Designing a minibinder against a rosid RING-type domain

A leucine sits in a loop of the target, a RING-type domain-containing protein from rosids, near a tryptophan, a histidine and a helix bearing both greasy and charged side chains. A helical minibinder of 68 residues is modelled against this site. All structures and outcomes here are computed from predictions of the interface, not measured.

Target: MDGPPGNDCCAICHGHFNIACQANCSHWFCGDCIMLVWHHGSVLQPCKCPLCRRQITLLVPGEASLRERNDPNVAEVLGKIERYNHLFGGNTSSLVQPDPHQKATAKTRTEL

Starting binder: GLSKRIRKIIRKFRRKYRDPEGERILKFLLNNIDELSKKEIEKLEEALNGSYESFMEELARVIRRIMQ

This is the structural model for those sequences.
Amino acid sequence: MDGPPGNDCCAICHGHFNIACQANCSHWFCGDCIMLVWHHGSVLQPCKCPLCRRQITLLVPGEASLRERNDPNVAEVLGKIERYNHLFGGNTSSLVQPDPHQKATAKTRTEL
Amino acid sequence: GLSKRIRKIIRKFRRKYRDPEGERILKFLLNNIDELSKKEIEKLEEALNGSYESFMEELARVIRRIMQ
């Protein structure tokens, strides 16, 4: 099953999923909605899931979204998701040894 | 070129701050060099002479513009 549950709505916009994507925590959002959540916060860090607060390091477009990729509006959202995943995806290691000089600005951290 | 300038920023940033997360973001910029303007690179170069926070603020401005 490559789509959100049929009786669910996007928790961000409270509407039907549009260009749905699934976060690594398994929750579904509209592509534009979760990108706006990220833009609202610090863009140097992955956003946190609005439902479970885990860091989102991977957004996977739903199969229906990928089938519609020839639509320019869909392609634009998929492109944002792809760039988000390139920026934060594949980061599977924690920074267990931060540089002490970095601690003057220790508000930046990696997940795990 | 612009790629050489970003690689130089990465080396200086790594040496000065030892921040792998920030370095990864800078490598993202290198991989997306066509999205960067010369002016943005100049601002990042200048910000390396200032504080970590001022550099990260400039880095965030670039990321926001690219990802808008």

Substitutions are always in the binder. Each mutant is built on the reference, the best design so far, and compared with it.

What does I25D/Y52L/R64M do to the starting design? I25, in helix 2, packs against the target's L44 and L87. In helix 4, R64 rests on target V43 and hydrogen-bonds to the backbone of target G41, while Y52 has no steady contact.

Result: Predicted affinity decreases sharply, and no reliable pose emerges. A charge between two leucines and the loss of arginine's hydrogen bond are both plausible causes, but this mutant cannot separate them.

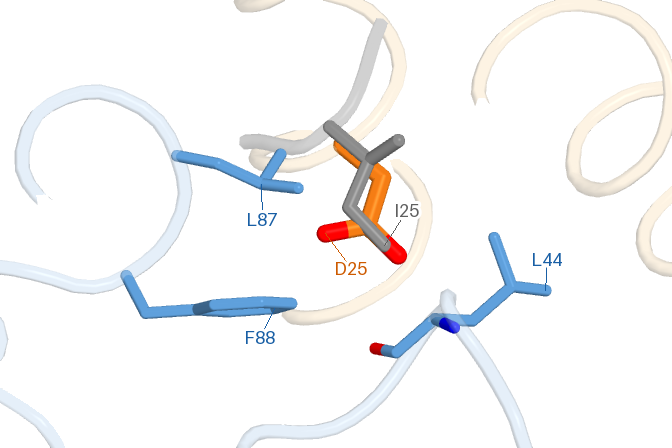
I25D overlaid on the reference pose near target L44, L87 and F88, with the old side chain gray, the new one orange and target residues blue. These views use one predicted model apiece and draw its polar contacts as dashes; the discussion ignores those that don't recur across predictions.

How does E21L/F28L/Y52L compare? F28, in helix 2, lies against the target's H86 and L87; neither E21 nor Y52 touches the target consistently.

Result: Predicted affinity is far lower, and the binder cannot be placed with confidence. Removing the aromatic ring is the likeliest cause, since only F28 had steady contacts to lose.

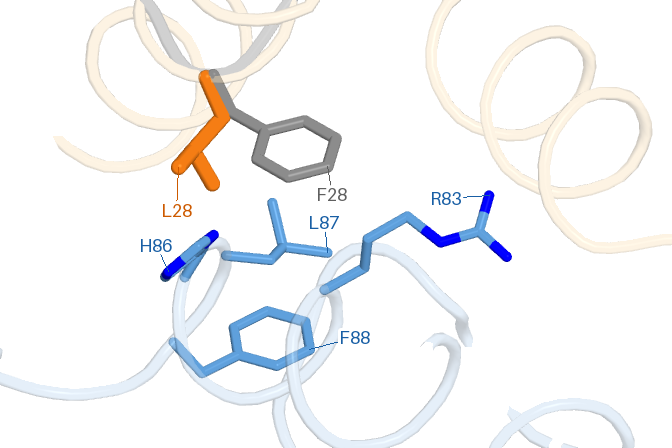
F28L overlaid on the reference pose near target R83, H86, L87 and F88.

What follows from E21R/R24I/I25F, all in helix 2? E21 has no steady partner, R24 grazes the target's L87 and F88, and I25 packs against its L44 and L87.

Result: Predicted affinity decreases. F25 keeps both leucines and adds target F88, while R21 and I24 make only glancing contacts. The binder shifts, gaining a salt bridge from its E35 to target R83, among other contacts, but L59 leaves target L44 and I63 leaves target W38. The larger ring may push helix 4 out of place.

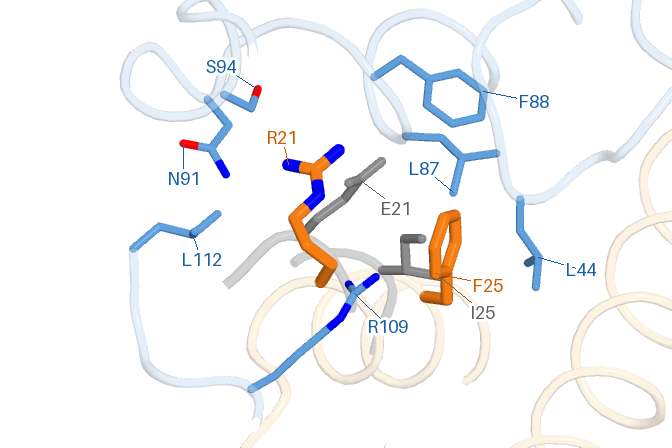
E21R and I25F with target residues including L44, L87, F88, N91 and R109.

What is the effect of R18E/E21Q/Y52K? None of the three original residues, in a loop, helix 2 and helix 4 respectively, has a steady target contact.

Result: Predicted affinity is about the same. Q21 brushes the target's L44, Q45 and F88, and E18 and K52 stay free. The binder's E35 pairs with target R83 without evident net benefit.

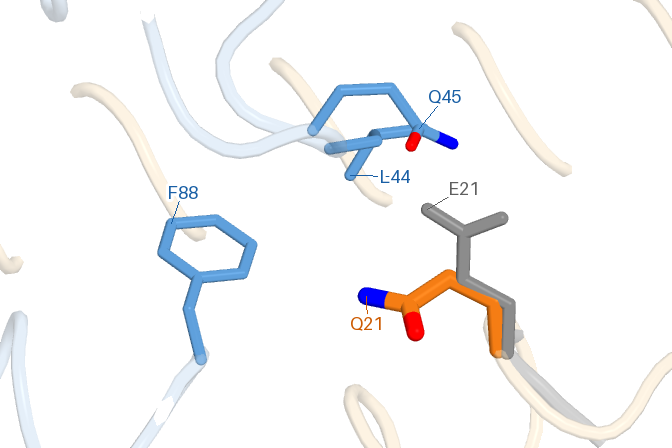
E21Q near target L44, Q45 and F88, with the old binder overlaid on the new pose.

And R18E alone? It reverses the charge of a loop residue with no regular partner on the target.

Result: Predicted affinity hardly changes, although the pose shifts. E18 also lacks a partner, which probably explains why either charge is tolerated. The starting design remains the reference.

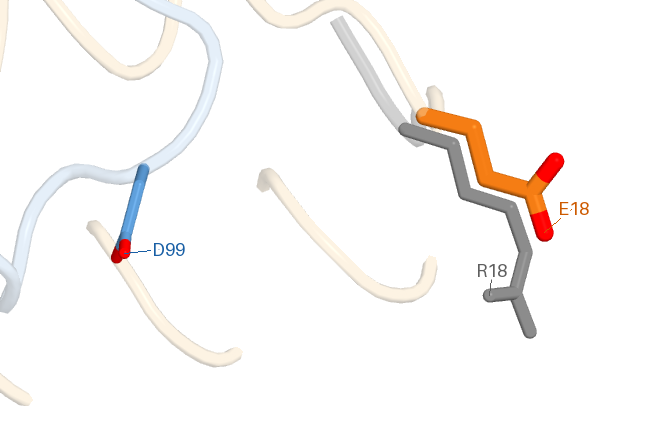
R18E shown with target D99.

How does D19E/P20I/M67D fare? D19 and P20 have no steady contacts. M67, in helix 4, packs against the target's W38, R83 and Y84, and its backbone hydrogen-bonds to target H39.

Result: Predicted affinity is lower. D67 forms a salt bridge with target R83, hydrogen-bonds to H39 and still touches W38, but loses Y84. The pose shifts, and the binder's I66 loses its backbone bond to target R83. With E19 and I20 making no steady contact, a likely explanation is that the ion pair does not repay the loss of methionine's nonpolar packing.

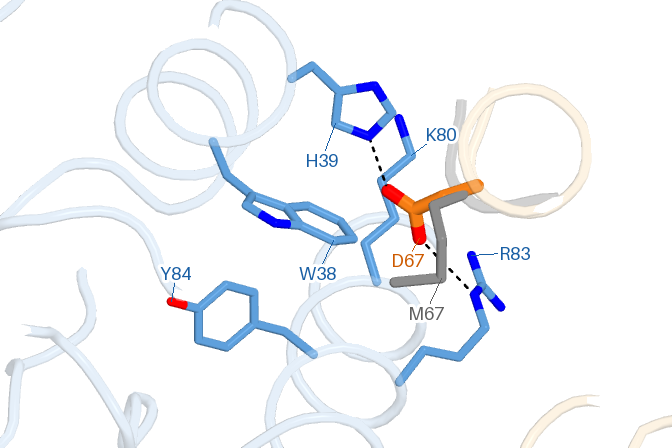
M67D among target W38, H39, K80, R83 and Y84.

What happens with F28A, which replaces the ring lying on the target's H86 and L87 with a methyl group?

Result: There is a large decrease in predicted affinity. A28 reaches only L87. As the binder moves, its I25 loses target L87 and its I66 loses the bond to target R83. This single substitution suggests that the ring both covers surface and holds neighboring contacts in place.

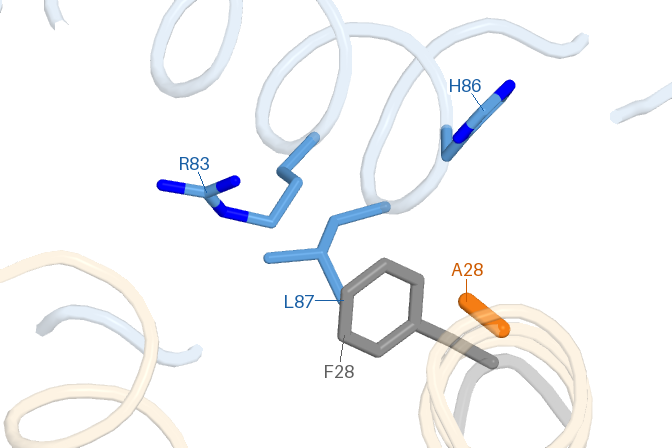
F28A beside target R83, H86 and L87.

What does D19S/I25Q/A60Y do? D19 has no steady contact, I25 touches the target's L44 and L87, and A60 meets the same L44 from helix 4.

Result: Predicted affinity is much lower, with no dependable pose. Glutamine brings a polar group to a greasy patch, and tyrosine may not fit where alanine sat. Either could disturb the packing around target L44.

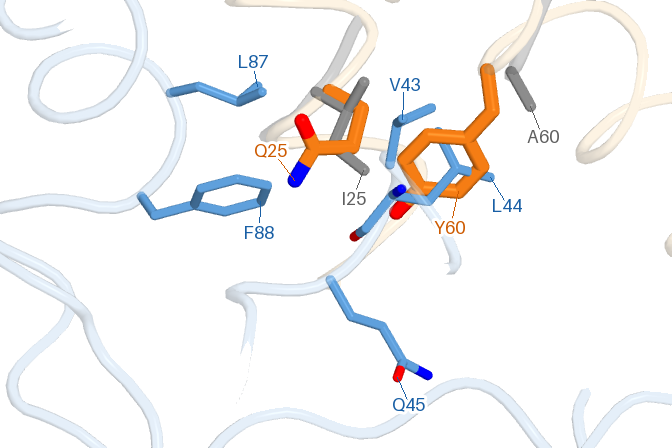
A60Y and I25Q overlaid on the reference pose near target V43, L44, Q45, L87 and F88.

How does D19V/I63V/Q68R compare? D19 lacks a steady partner, I63 in helix 4 packs against the target's W38 and V43, and the terminal Q68 skims its H39 and K80.

Result: Predicted affinity decreases. In a shifted pose, V63 keeps both partners, V19 has none, the backbone of R68 bonds to target K80, and M67 also reaches K80. The contacts do not explain the decrease, though the smaller valine may fill its space less well.

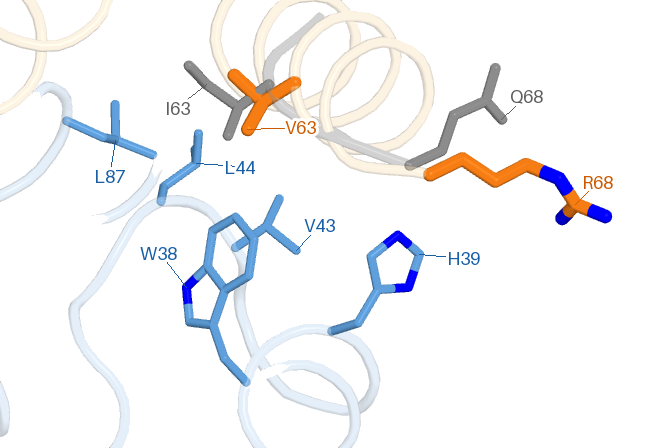
I63V and Q68R with target W38, H39, V43, L44 and L87.

What is the effect of M56Q? M56, in helix 4, packs against the target's L44.

Result: Predicted affinity increases, and this mutant becomes the reference. Q56 still lies against L44, and the pose shifts. Glutamine is similar to methionine in length but has a polar tip, which might suit a partly exposed position; the contacts themselves offer no explanation.

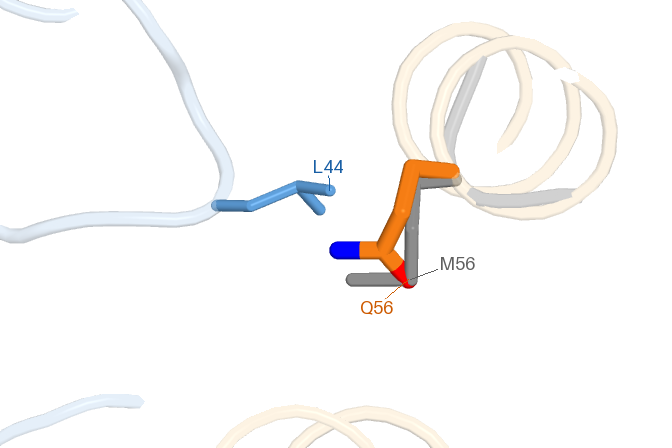
M56Q beside target L44, with the old binder overlaid on the new pose.

What follows from R24E/R64D/I66L? In this reference, R24 grazes the target's L87, F88 and N91. R64 rests on target V43 and bonds to the backbone of H39 and G41, while I66 bonds through its own backbone to target R83.

Result: Predicted affinity decreases steeply, and the placement is uncertain. Aspartate cannot donate hydrogen bonds to backbone carbonyls as arginine can, making R64D a reasonable suspect among the three.

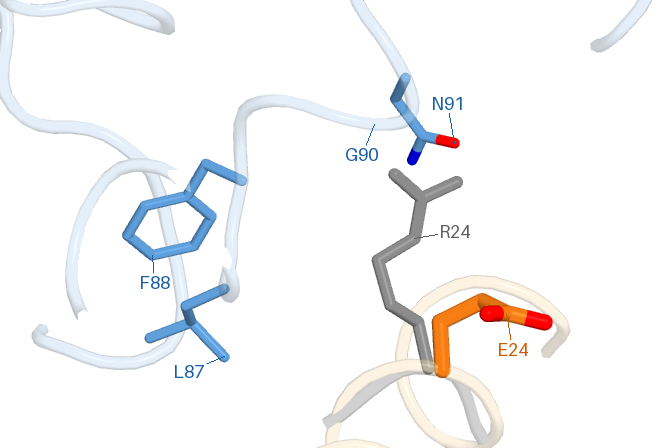
R24E overlaid on the reference pose near target L87, F88, G90 and N91.

Does I63L make a difference? I63 packs against the target's W38 and V43, and the substitution moves a branch without changing size.

Result: Predicted affinity is essentially unchanged, so the reference stays. L63 keeps both partners and also touches target L87. Either isomer appears to supply enough nonpolar bulk.

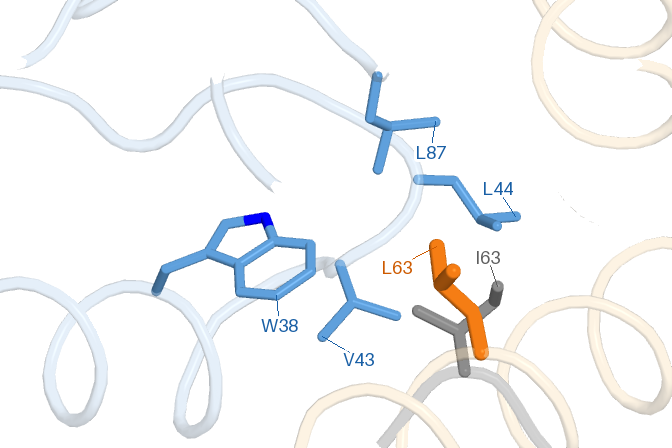
I63L among target W38, V43, L44 and L87.

What about R64I? R64 packs on the target's V43 and hydrogen-bonds to the backbone of its H39 and G41.

Result: Predicted affinity is far lower. I64 retains V43 but loses both bonds, the pose shifts, and the binder's M67 loses its backbone bond to target H39. Since nothing else is substituted, arginine's reach and hydrogen bonding seem to anchor this end of helix 4 in a way that packing alone cannot.

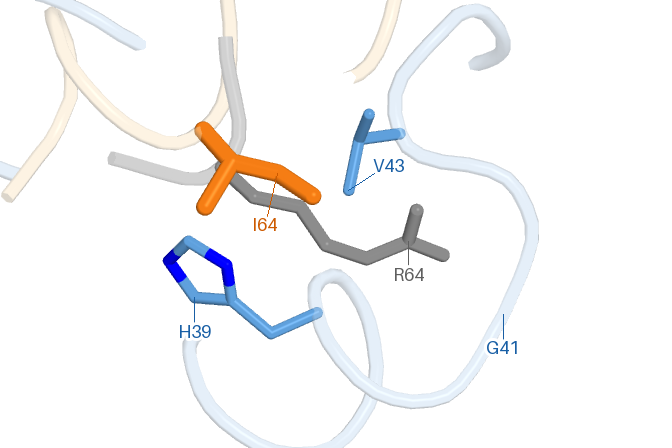
R64I beside target H39, G41 and V43.

How does R18D/D19N/E21R fare? These residues lie in the loop before helix 2 and near that helix's start, and none has a steady target contact.

Result: Predicted affinity is higher, and all three substitutions are carried forward. D18 brushes the target's K103, R21 brushes its L44, Q45, P46 and Q55, and N19 stays free. In the shifted pose, R24 bonds to the backbone of target H86, F28 gains target R83, and the backbone of R64 bonds to target H39, while M67 loses its H39 bond and its packing on Y84. The benefit may come from this reseating, but no one substitution can be credited.

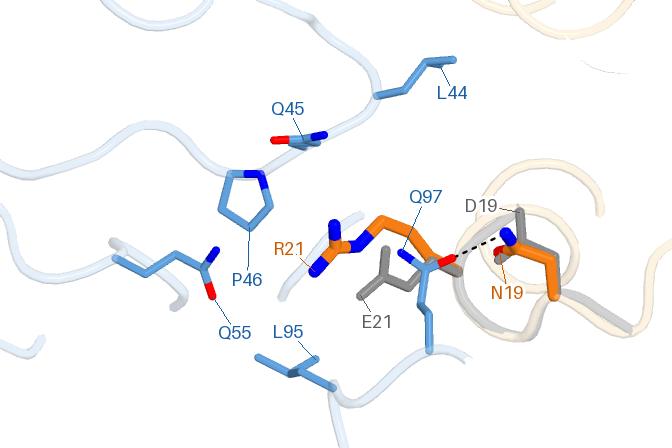
E21R and D19N with target residues including L44, Q45, P46 and Q55, with the old binder overlaid on the new pose.

What does E35K/Q56M/R64Q do? The loop residue E35 now forms a salt bridge with the target's R83, Q56 packs on its L44, and R64 holds its H39, G41 and V43.

Result: Predicted affinity decreases greatly, and no convincing pose is found. Lysine would put a positive charge near target R83, methionine undoes an earlier gain, and glutamine is shorter than arginine and uncharged. All three may contribute.

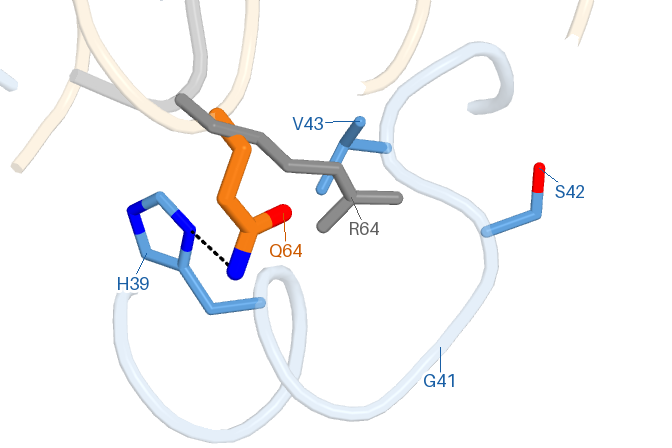
R64Q near target H39, G41, S42 and V43.

How does R15W/R24M/M67W compare? R15, in helix 1, has no steady contact. R24 packs on the target's L87 and bonds to the backbone of its H86, L87 and G89, while M67 lies against target W38, K80 and R83.

Result: Predicted affinity is lower. W15 stays free, and W67 adds target Y84, L87 and a bond to the backbone of K80. However, M24 only grazes target L87 and F88, and F28 loses target R83. The loss of arginine's hydrogen bonds may outweigh whatever the larger ring provides.

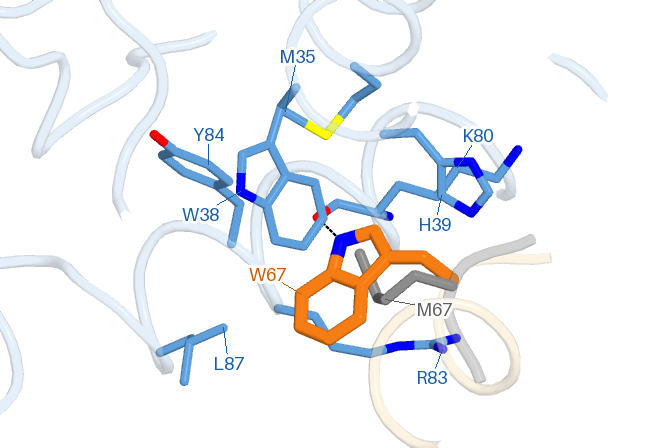
M67W among target residues including W38, K80, R83, Y84 and L87.

What is the effect of G22L/E45A/I63L? G22 in helix 2 and E45 in helix 3 have no steady contacts, and I63 now packs against the target's W38, V43 and L87.

Result: Predicted affinity increases, making this the new reference. L22 packs on the target's L44, and R21 gains a bond to that leucine's backbone. A45 has no steady contact, and L63 keeps the same partners. Because I63L was neutral earlier, G22L is the likeliest contributor, adding nonpolar contact and perhaps steadying the helix, though it is not tested alone.

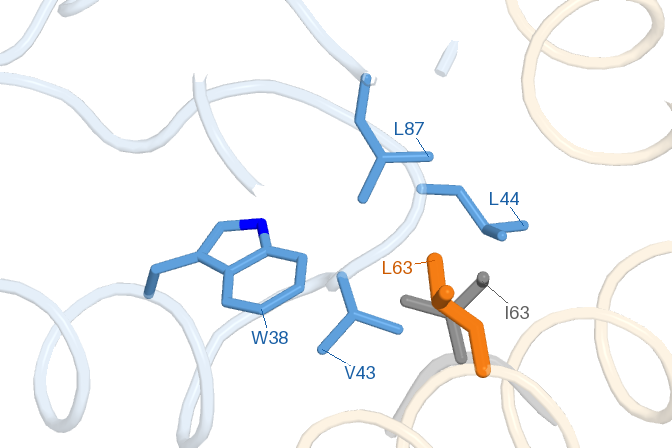
I63L with target W38, V43, L44 and L87.

What happens with L63H? L63 sits against the target's W38, V43 and L87.

Result: Predicted affinity is much lower, and the pose can no longer be trusted. A polar, rigid imidazole probably suits this greasy hollow poorly, whereas isoleucine and leucine both fit.

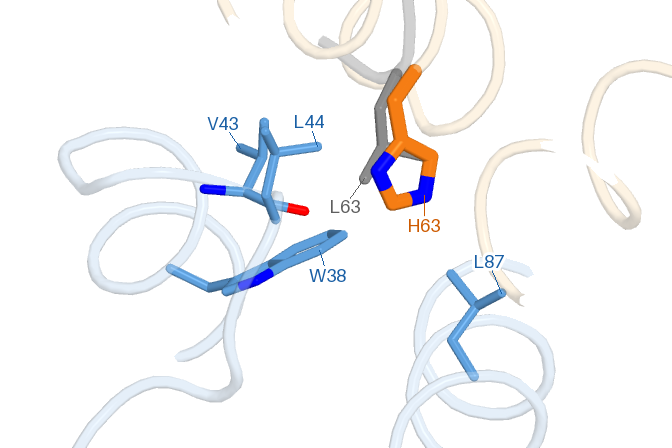
L63H near target W38, V43, L44 and L87.

The best design overall carries R18D/D19N/E21R/G22L/E45A/M56Q/I63L. Its interface is confidently modelled, and its predicted affinity is far higher than that of the starting design.

Final binder: GLSKRIRKIIRKFRRKYDNPRLERILKFLLNNIDELSKKEIEKLAEALNGSYESFQEELARVLRRIMQ

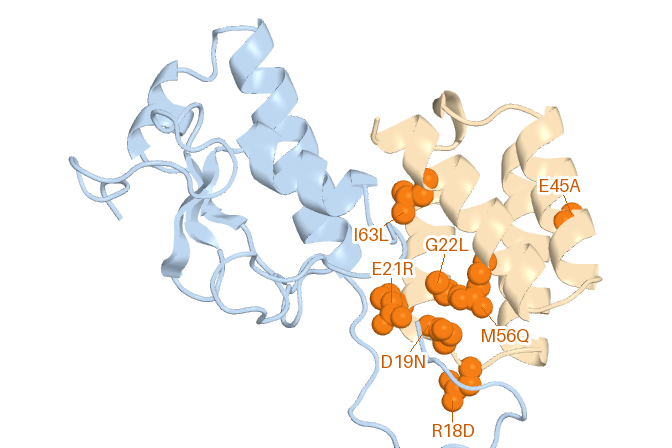
The final complex, with the target pale blue, the binder pale orange and side chains that differ from the start as orange spheres.

The predictions favor a binder that surrounds the target's L44 and covers its L87. Binder L22, I25, L59 and A60 supply nonpolar contacts to L44, with glutamine preferred to methionine at 56. Position 28 favors a phenylalanine ring across target R83, H86 and L87. Position 63 takes leucine or isoleucine against target W38, V43 and L87, and methionine at 67 covers target W38 and R83.

Around this core, the predictions favor arginines that reach the target's backbone: R64 to H39 and G41, R24 to H86, L87 and G89, and R21 to L44. Binder E35 and N32 provide polar partners for target R83. The clearest things to avoid, each shown by a single substitution, are alanine at 28, histidine at 63 and isoleucine in place of R64. Combined mutants also caution against polar or bulkier residues at 25, a large ring at 60, aspartate at 67 and the loss of R24.